User: The target is a DUF2007 domain-containing protein from Sphingobacterium: MEKGWVKVATYTNELTSEMMKLLLEEQGIPAVLLNKQDSSLKFGRIELFVPEEDVVTAMNYINAENSDQIDED

The starting nanobody, numbered sequentially along its chain, is: QLQLVESGGGLVQPGGSLRLSCEASGFPPDEFDDAWYRQAPGKQRELVAFIIYKTKLLYADSVKGRFTISRDNAKNTVYLQMNSLRPEDTAIYYCAKINLDAPVQGLKYWGKGTPVTVSS

Folding the sequences together gives this model.
């Protein structure tokens, strides 16, 4: 079983990313945010990582929280 | 242009096996990861198998040891081998292409789904 960290989502909103991290931690899933935002730009992004063994579970929580997302055209 | 077409679903008894196929066309070769999702009646669609970084195979705990995702690059086709099927595996199964570098509203593409019913 590999023990690396895996990216499961990307955000442009810091508050949204922090809320998702807290949700995952509440469920017992370790989560780390990596903010790649350049100090001079709005094009940075925040990447959410979880341990490999938690990827599928984490992605399902992320999808459930975004149930109001309009991505089914 | 972009298409995902699932096949292989059907009615099977508990303990049985099915192999789902997903033919993809039009997708850039290195931009998307492959996944299978399922949606049972009255439930949210859930990820069950995932090939991330083109090589790493990940599964939901509920299907580990029973389901296997694989890919045949020559045929641009992704498979889900489902063994030891249980009634709770009953759902519509969707293949998907996912770009995790896109924001939460990012690029996810779905097929039309192939129904699987596990019933005695």

Advisor: Every structure here, and every gain, loss or tie in binding, is computed rather than measured.

User: The first round is T55D+L107Y, at CDR2 and CDR3 positions with no steady target contact. Say whether it raises binding.

Advisor: It does, by prediction, and this becomes the parent sequence. Tyr107 grazes target Ile62, and binder Ile98 now packs on target Met59. The gain may come from CDR3 settling against that helix, but neither mutation is tested alone.

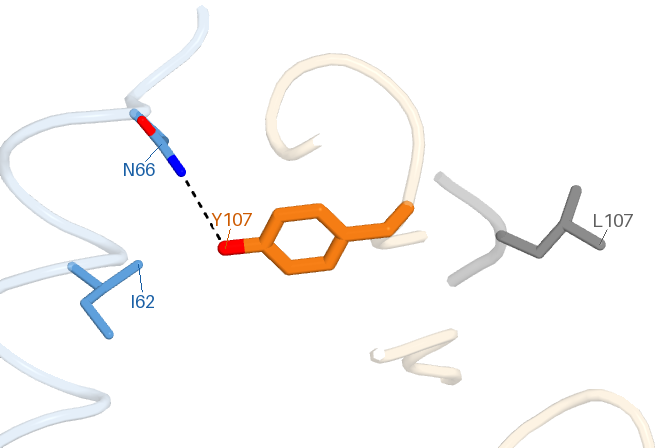
L107Y beside target Ile62 and Asn66, with the old side chain gray, the new one orange and target residues blue. These views use one predicted model apiece and draw its polar contacts as dashes; the discussion ignores those that don't recur across predictions.

User: Next is Y53G+P103V. Tyr53 packs on target Val6 and hydrogen-bonds to the Lys7 backbone, while Pro103 brushes target Thr10 and Thr12. Does the pair reduce binding?

Advisor: Yes, predicted binding falls, so the parent stays. Gly53 loses both contacts, while Val103 packs on target Thr12 and binder Lys56 on target Val6. Either mutation could loosen its loop, since glycine adds flexibility and removing proline releases a constraint.

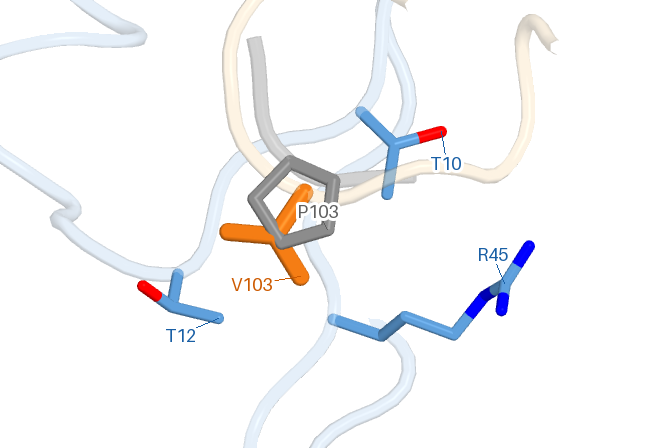
P103V with target Thr10, Thr12 and Arg45.

User: Binder Lys108 lightly touches target Asn63. Should K108I go into affinity maturation?

Advisor: Yes; it seems to boost modelled binding and joins the parent sequence. Ile108 touches Asn63 just as lightly, so the contacts don't explain the gain.

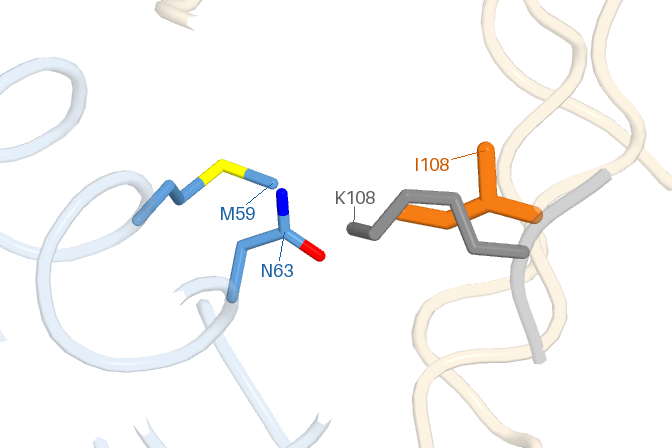
K108I with target Met59 and Asn63.

User: Binder Gln105 grazes target Asn66. Does Q105G disrupt association?

Advisor: No, predicted association is about the same, and the parent is kept. Gly105 makes backbone hydrogen bonds to target Thr10 and Asn66. Binder Leu100 and Pro103 pair with the target backbone at Thr10 and Thr12, and Leu100 trades packing on target Lys7 for Met59. Binder Val104 stops packing on target Tyr11, so gains and losses may cancel.

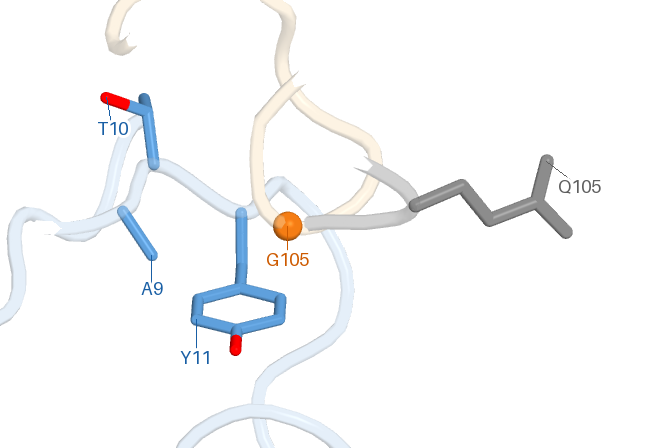
Q105G near target Ala9, Thr10 and Tyr11, with the old binder laid onto the new pose.

User: Binder Lys56 packs against target Glu52 and forms a salt bridge with it. Say whether K56L raises binding.

Advisor: It doesn't; computed binding is flat, and the parent stands. Leu56 keeps the packing without the charge. The salt bridge may add little, as is common when water competes for both partners.

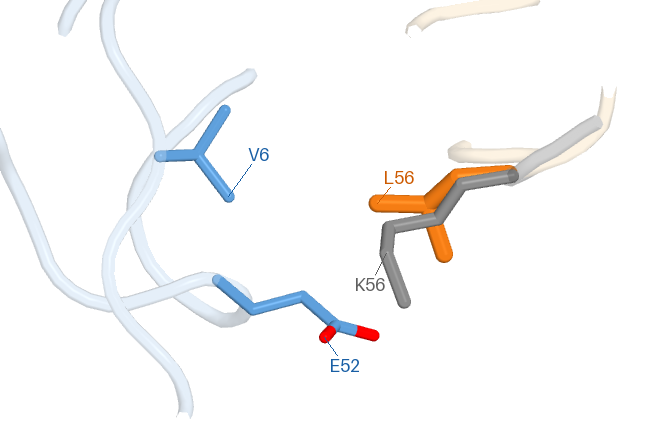
K56L with target Val6 and Glu52.

User: Binder Tyr59 brushes target Val56, and binder Ile98 rests on target Met59. Does Y59F+I98W reduce binding?

Advisor: Yes, the predicted drop is large, and the pair is discarded. No reliable bound arrangement emerges, so there are no new contacts to read. Tryptophan may be too bulky where isoleucine fits, though losing the tyrosine hydroxyl could also matter.

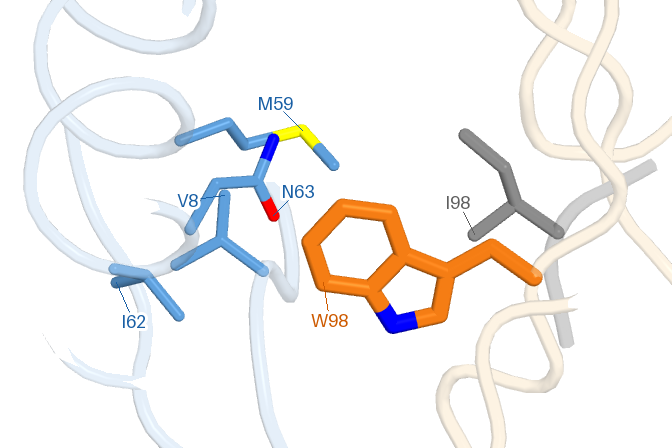
I98W with target Val8, Met59, Ile62 and Asn63.

User: Binder Tyr53 contacts target Val6 and Lys7. Binder Asp101 forms salt bridges with target Lys7 and Arg45, near the like-charged Glu47. Should Y53K+D101E be carried forward?

Advisor: It's optional; predicted binding seems unaffected, so the parent stays. Lys53 has no lasting contact. Glu101 keeps both bridges, still near Glu47, and adds a backbone hydrogen bond to Arg45. Either the tyrosine's contacts are dispensable or the glutamate compensates.

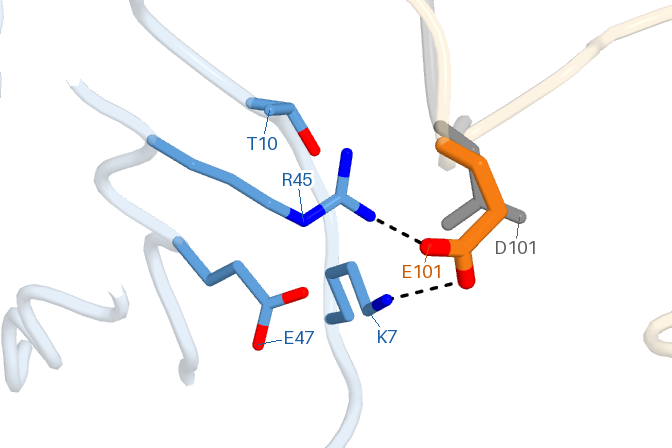
D101E with target Lys7, Thr10, Arg45 and Glu47.

User: Consider K56L+V104P+I108K. Lys56 pairs with target Glu52, and Ile108 grazes target Asn63. Val104 packs on target Ala9 and Tyr11, with backbone hydrogen bonds to Thr10 and Asn66. Is association disrupted?

Advisor: Yes, modelled association weakens, and the parent is retained. Leu56 still packs on Glu52, but Pro104 only skims target Thr10 and Asn66, and Lys108 skims Asn63 and Ile70. Binder Ile98 and Leu100 lose their packing on target Met59 and Lys7, respectively. Proline lacks a backbone NH and may spoil the pairing, while undoing K108I probably costs something too.

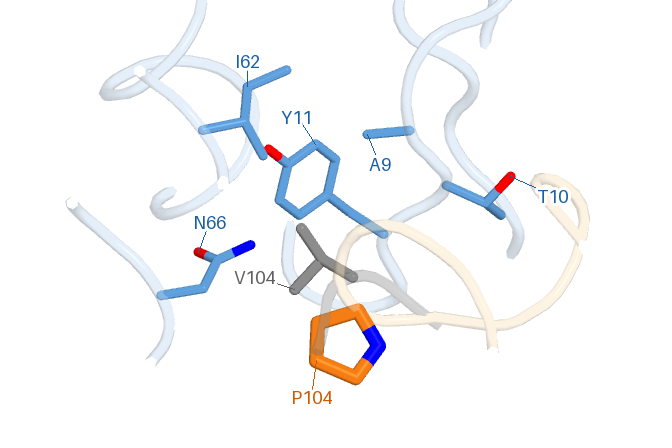
V104P with target Ala9, Thr10, Tyr11, Ile62 and Asn66.

User: Binder Gln105 brushes target Asn66, and binder Gly106 has no stable contact. Say whether Q105G+G106P raises binding.

Advisor: It does in the prediction, giving a new parent sequence. Pro106 packs on target Ala9, Met59 and Ile62. Binder Gly105 and Leu100 pair with the target backbone at Thr10, binder Pro103 pairs at Thr12, and Leu100 replaces binder Phe50 against Met59. Binder Val104 gives up its hold on target Thr10 and Tyr11. Since Q105G alone is neutral, proline probably makes the difference, stiffening the loop while covering a hydrophobic patch.

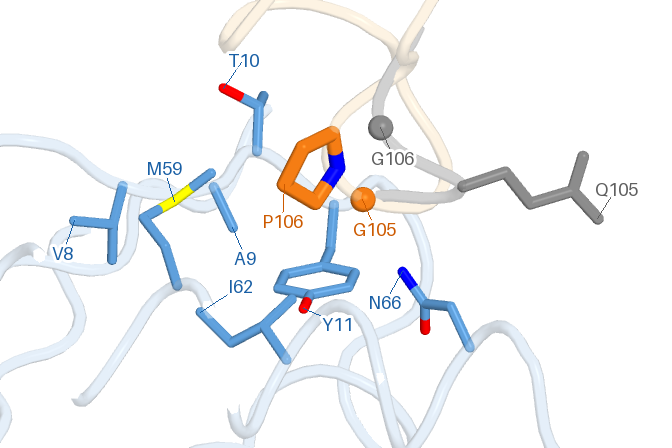
Q105G+G106P with target Val8, Ala9, Thr10, Tyr11, Met59, Ile62 and Asn66.

User: Now I52V+K56L+V104Y. Ile52 packs on target Val6, Lys56 bridges to target Glu52, and Val104 skims target Thr10 and Tyr11. Does this reduce binding?

Advisor: No, predicted binding increases, and all three enter the parent sequence. Val52 only grazes Val6, Leu56 packs on Glu52, and Tyr104 lightly touches target Thr10, Tyr11, Thr12 and Asn66. These contacts offer no clear explanation, and no single mutation can take the credit.

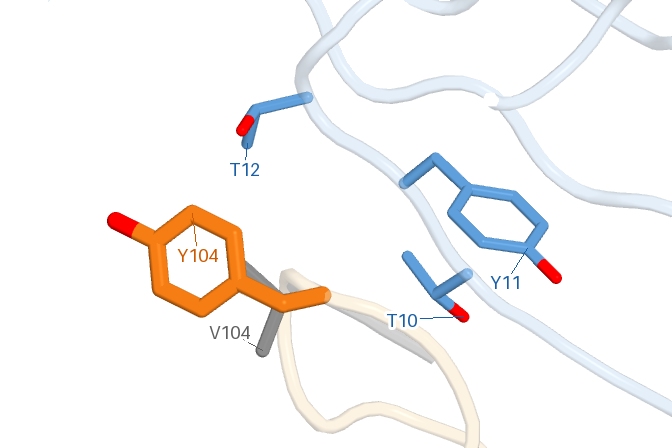
V104Y with target Thr10, Tyr11 and Thr12.

User: Given those light contacts at binder Tyr104, should Y104L go into affinity maturation?

Advisor: It's optional; computed binding hardly moves, and tyrosine stays. Leu104 brushes target Thr10, Tyr11 and Thr12, suggesting that an aromatic ring isn't required here.

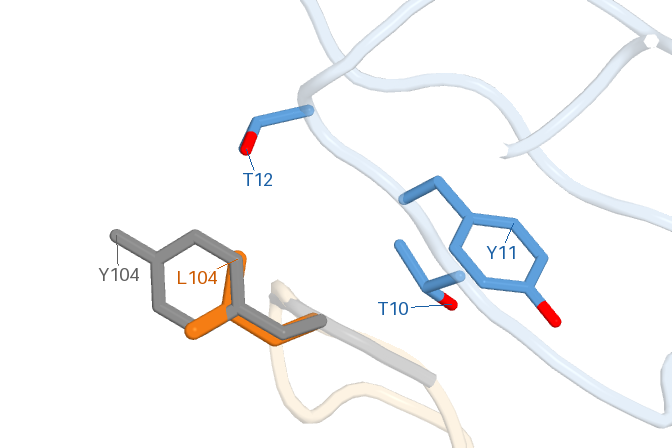
Y104L with target Thr10, Tyr11 and Thr12.

User: Binder Phe50 packs on target Val55, and binder Gly105 pairs with the backbone of target Thr10. Does F50D+G105L disrupt association?

Advisor: Yes, predicted association is severely disrupted, so the parent stands. The binder shifts: Asp50 scarcely reaches target Val55 and Met59, and Leu105 has no steady contact. Binder Leu100 swaps its Thr10 pairing and Met59 packing on the target for contacts with Lys7. A charge likely suits this hydrophobic surface poorly, and leucine may not fit the backbone shape glycine allows; either could be responsible.

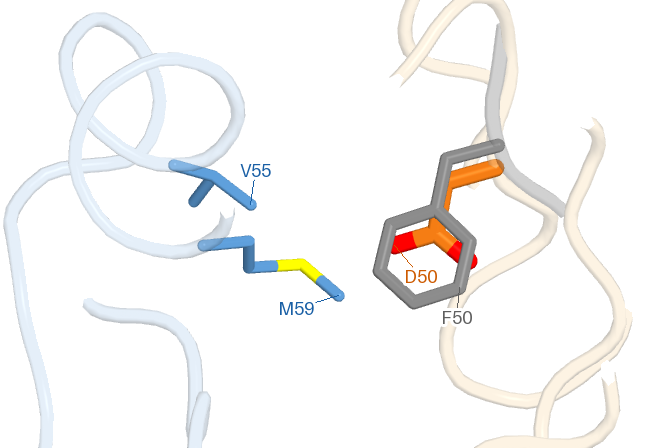
F50D with target Val55 and Met59.

User: Binder Ala102 just reaches target Thr10. Say whether A102Y raises binding.

Advisor: It doesn't; modelled binding is level, and alanine stays. Tyr102 also only grazes Thr10, so its extra bulk probably points away from the target.

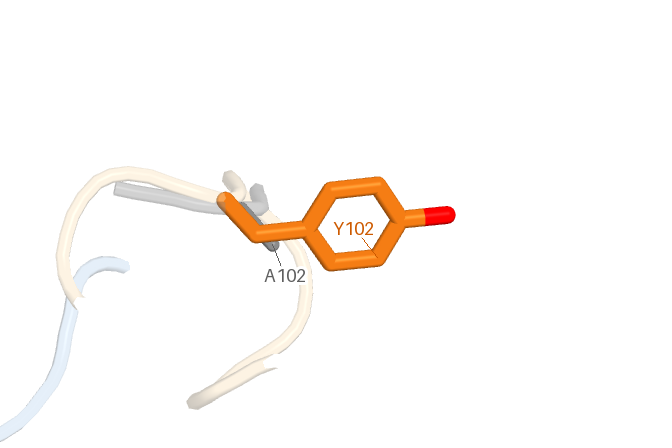
A102Y, with no target residue close enough to be drawn.

User: Binder Pro106 packs on target Ala9, Met59 and Ile62, while binder Tyr107 now has no steady contact. Does P106G+Y107L reduce binding?

Advisor: Yes, predicted binding falls sharply, and the parent is kept. Gly106 only brushes target Thr10, and Leu107 finds no lasting partner. Binder Pro103 loses its pairing with target Thr12, although binder Tyr104 gains one with Thr10. Losing proline's packing and rigidity is a plausible cause, but Y107L may contribute.

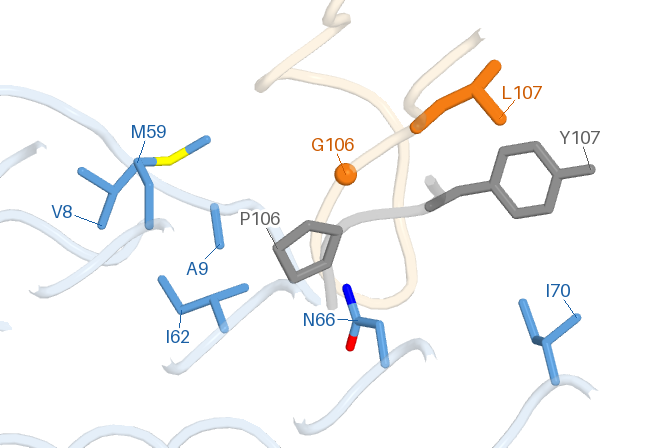
P106G+Y107L with target Val8, Ala9, Met59, Ile62, Asn66 and Ile70.

User: Binder Tyr104 skims target Thr10 to Thr12 and Asn66, and binder Pro106 covers the hydrophobic patch. Should Y104P+P106G be carried forward?

Advisor: No; it seems to undermine computed binding badly, so the parent stays. Pro104 packs on target Tyr11, and the Gly106 backbone bonds to target Gln69. Binder Pro103 packs on target Tyr11 and Thr12 but again loses its backbone pairing. Both rounds that remove Pro106 fare much worse, which points to that residue without isolating it.

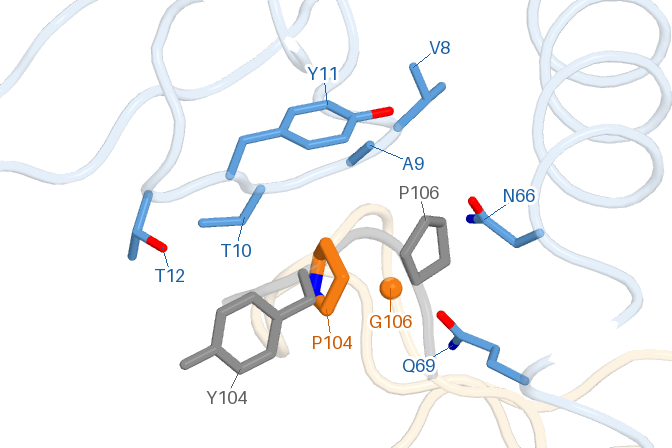
Y104P+P106G with target Val8 through Thr12, Asn66 and Gln69.

User: Binder Asp101 still bridges to target Lys7 and Arg45, close to Glu47. Does D101N disrupt association?

Advisor: No, predicted association is essentially unaffected, and aspartate stays. Asn101 hydrogen-bonds to both basic residues. Relief from the repulsion with Glu47 may offset the lost salt bridges.

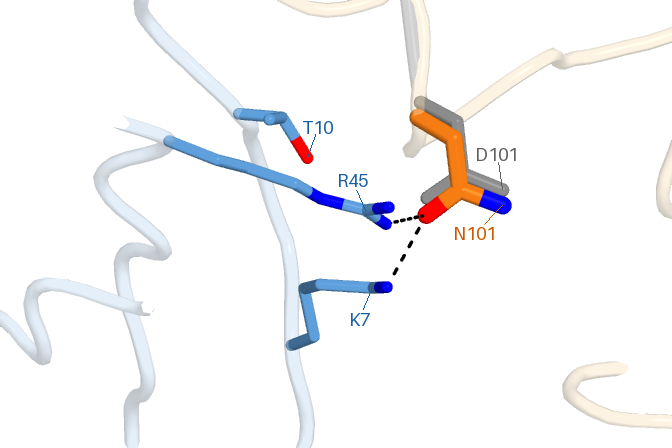
D101N with target Lys7, Thr10 and Arg45.

User: Pro29 in CDR1 has no steady contact, and binder Ile108 grazes target Asn63, Gln69 and Ile70. Say whether P29E+I108K raises binding.

Advisor: It doesn't; it lowers predicted binding, and the parent remains. Glu29 makes no lasting contact, Lys108 packs on and hydrogen-bonds to Asn63, and binder Phe50 regains target Met59. These added contacts don't explain the decline, though it agrees with the earlier preference for Ile108. P29E could also play a part.

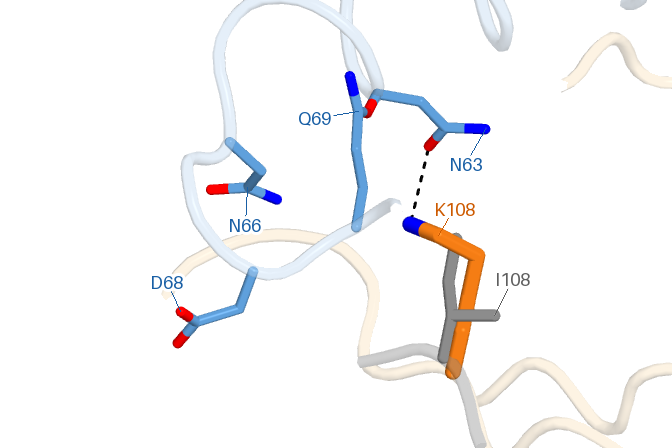
I108K with target Asn63, Asn66, Asp68 and Gln69.

User: Which design is best overall, and what does this target want from a binder?

Advisor: The best carries I52V+T55D+K56L+V104Y+Q105G+G106P+L107Y+K108I. It is predicted to bind far better than the start, with a confidently modelled interface: QLQLVESGGGLVQPGGSLRLSCEASGFPPDEFDDAWYRQAPGKQRELVAFIVYKDLLLYADSVKGRFTISRDNAKNTVYLQMNSLRPEDTAIYYCAKINLDAPYGPYIYWGKGTPVTVSS

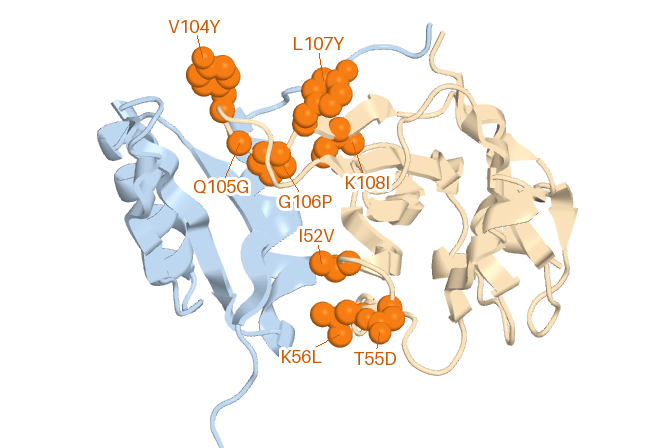
The final complex, with the target pale blue, the binder pale orange and side chains that differ from the start as orange spheres.

The predictions favor a CDR3 that pairs with the target's backbone and covers the neighboring hydrophobic patch. Binder Leu100 and Gly105 bond to target Thr10, and binder Pro103 to target Thr12. Glycine followed by proline at 105 and 106 appears central, placing the ring on target Ala9, Met59 and Ile62. The binder's aliphatic Ile98 and Leu100 also meet Met59.

Hydrophobic side chains continue along the helical face: binder Leu47, Phe50, Leu56 and Leu58 together cover target Glu52, Val55, Val56 and Met59. Binder Tyr53 contacts target Val6 and Lys7 but may be replaceable. Position 101 suits a hydrogen-bond acceptor, acidic or neutral, facing target Lys7 and Arg45. Position 104 accepts tyrosine or leucine, and 108 favors isoleucine over lysine.

The predictions disfavor designs that remove Pro106 or introduce Asp50, Trp98, Pro104 or Leu105, as well as the pair Y53G+P103V. Each of those warnings comes from combined mutations, so the individual blame remains uncertain.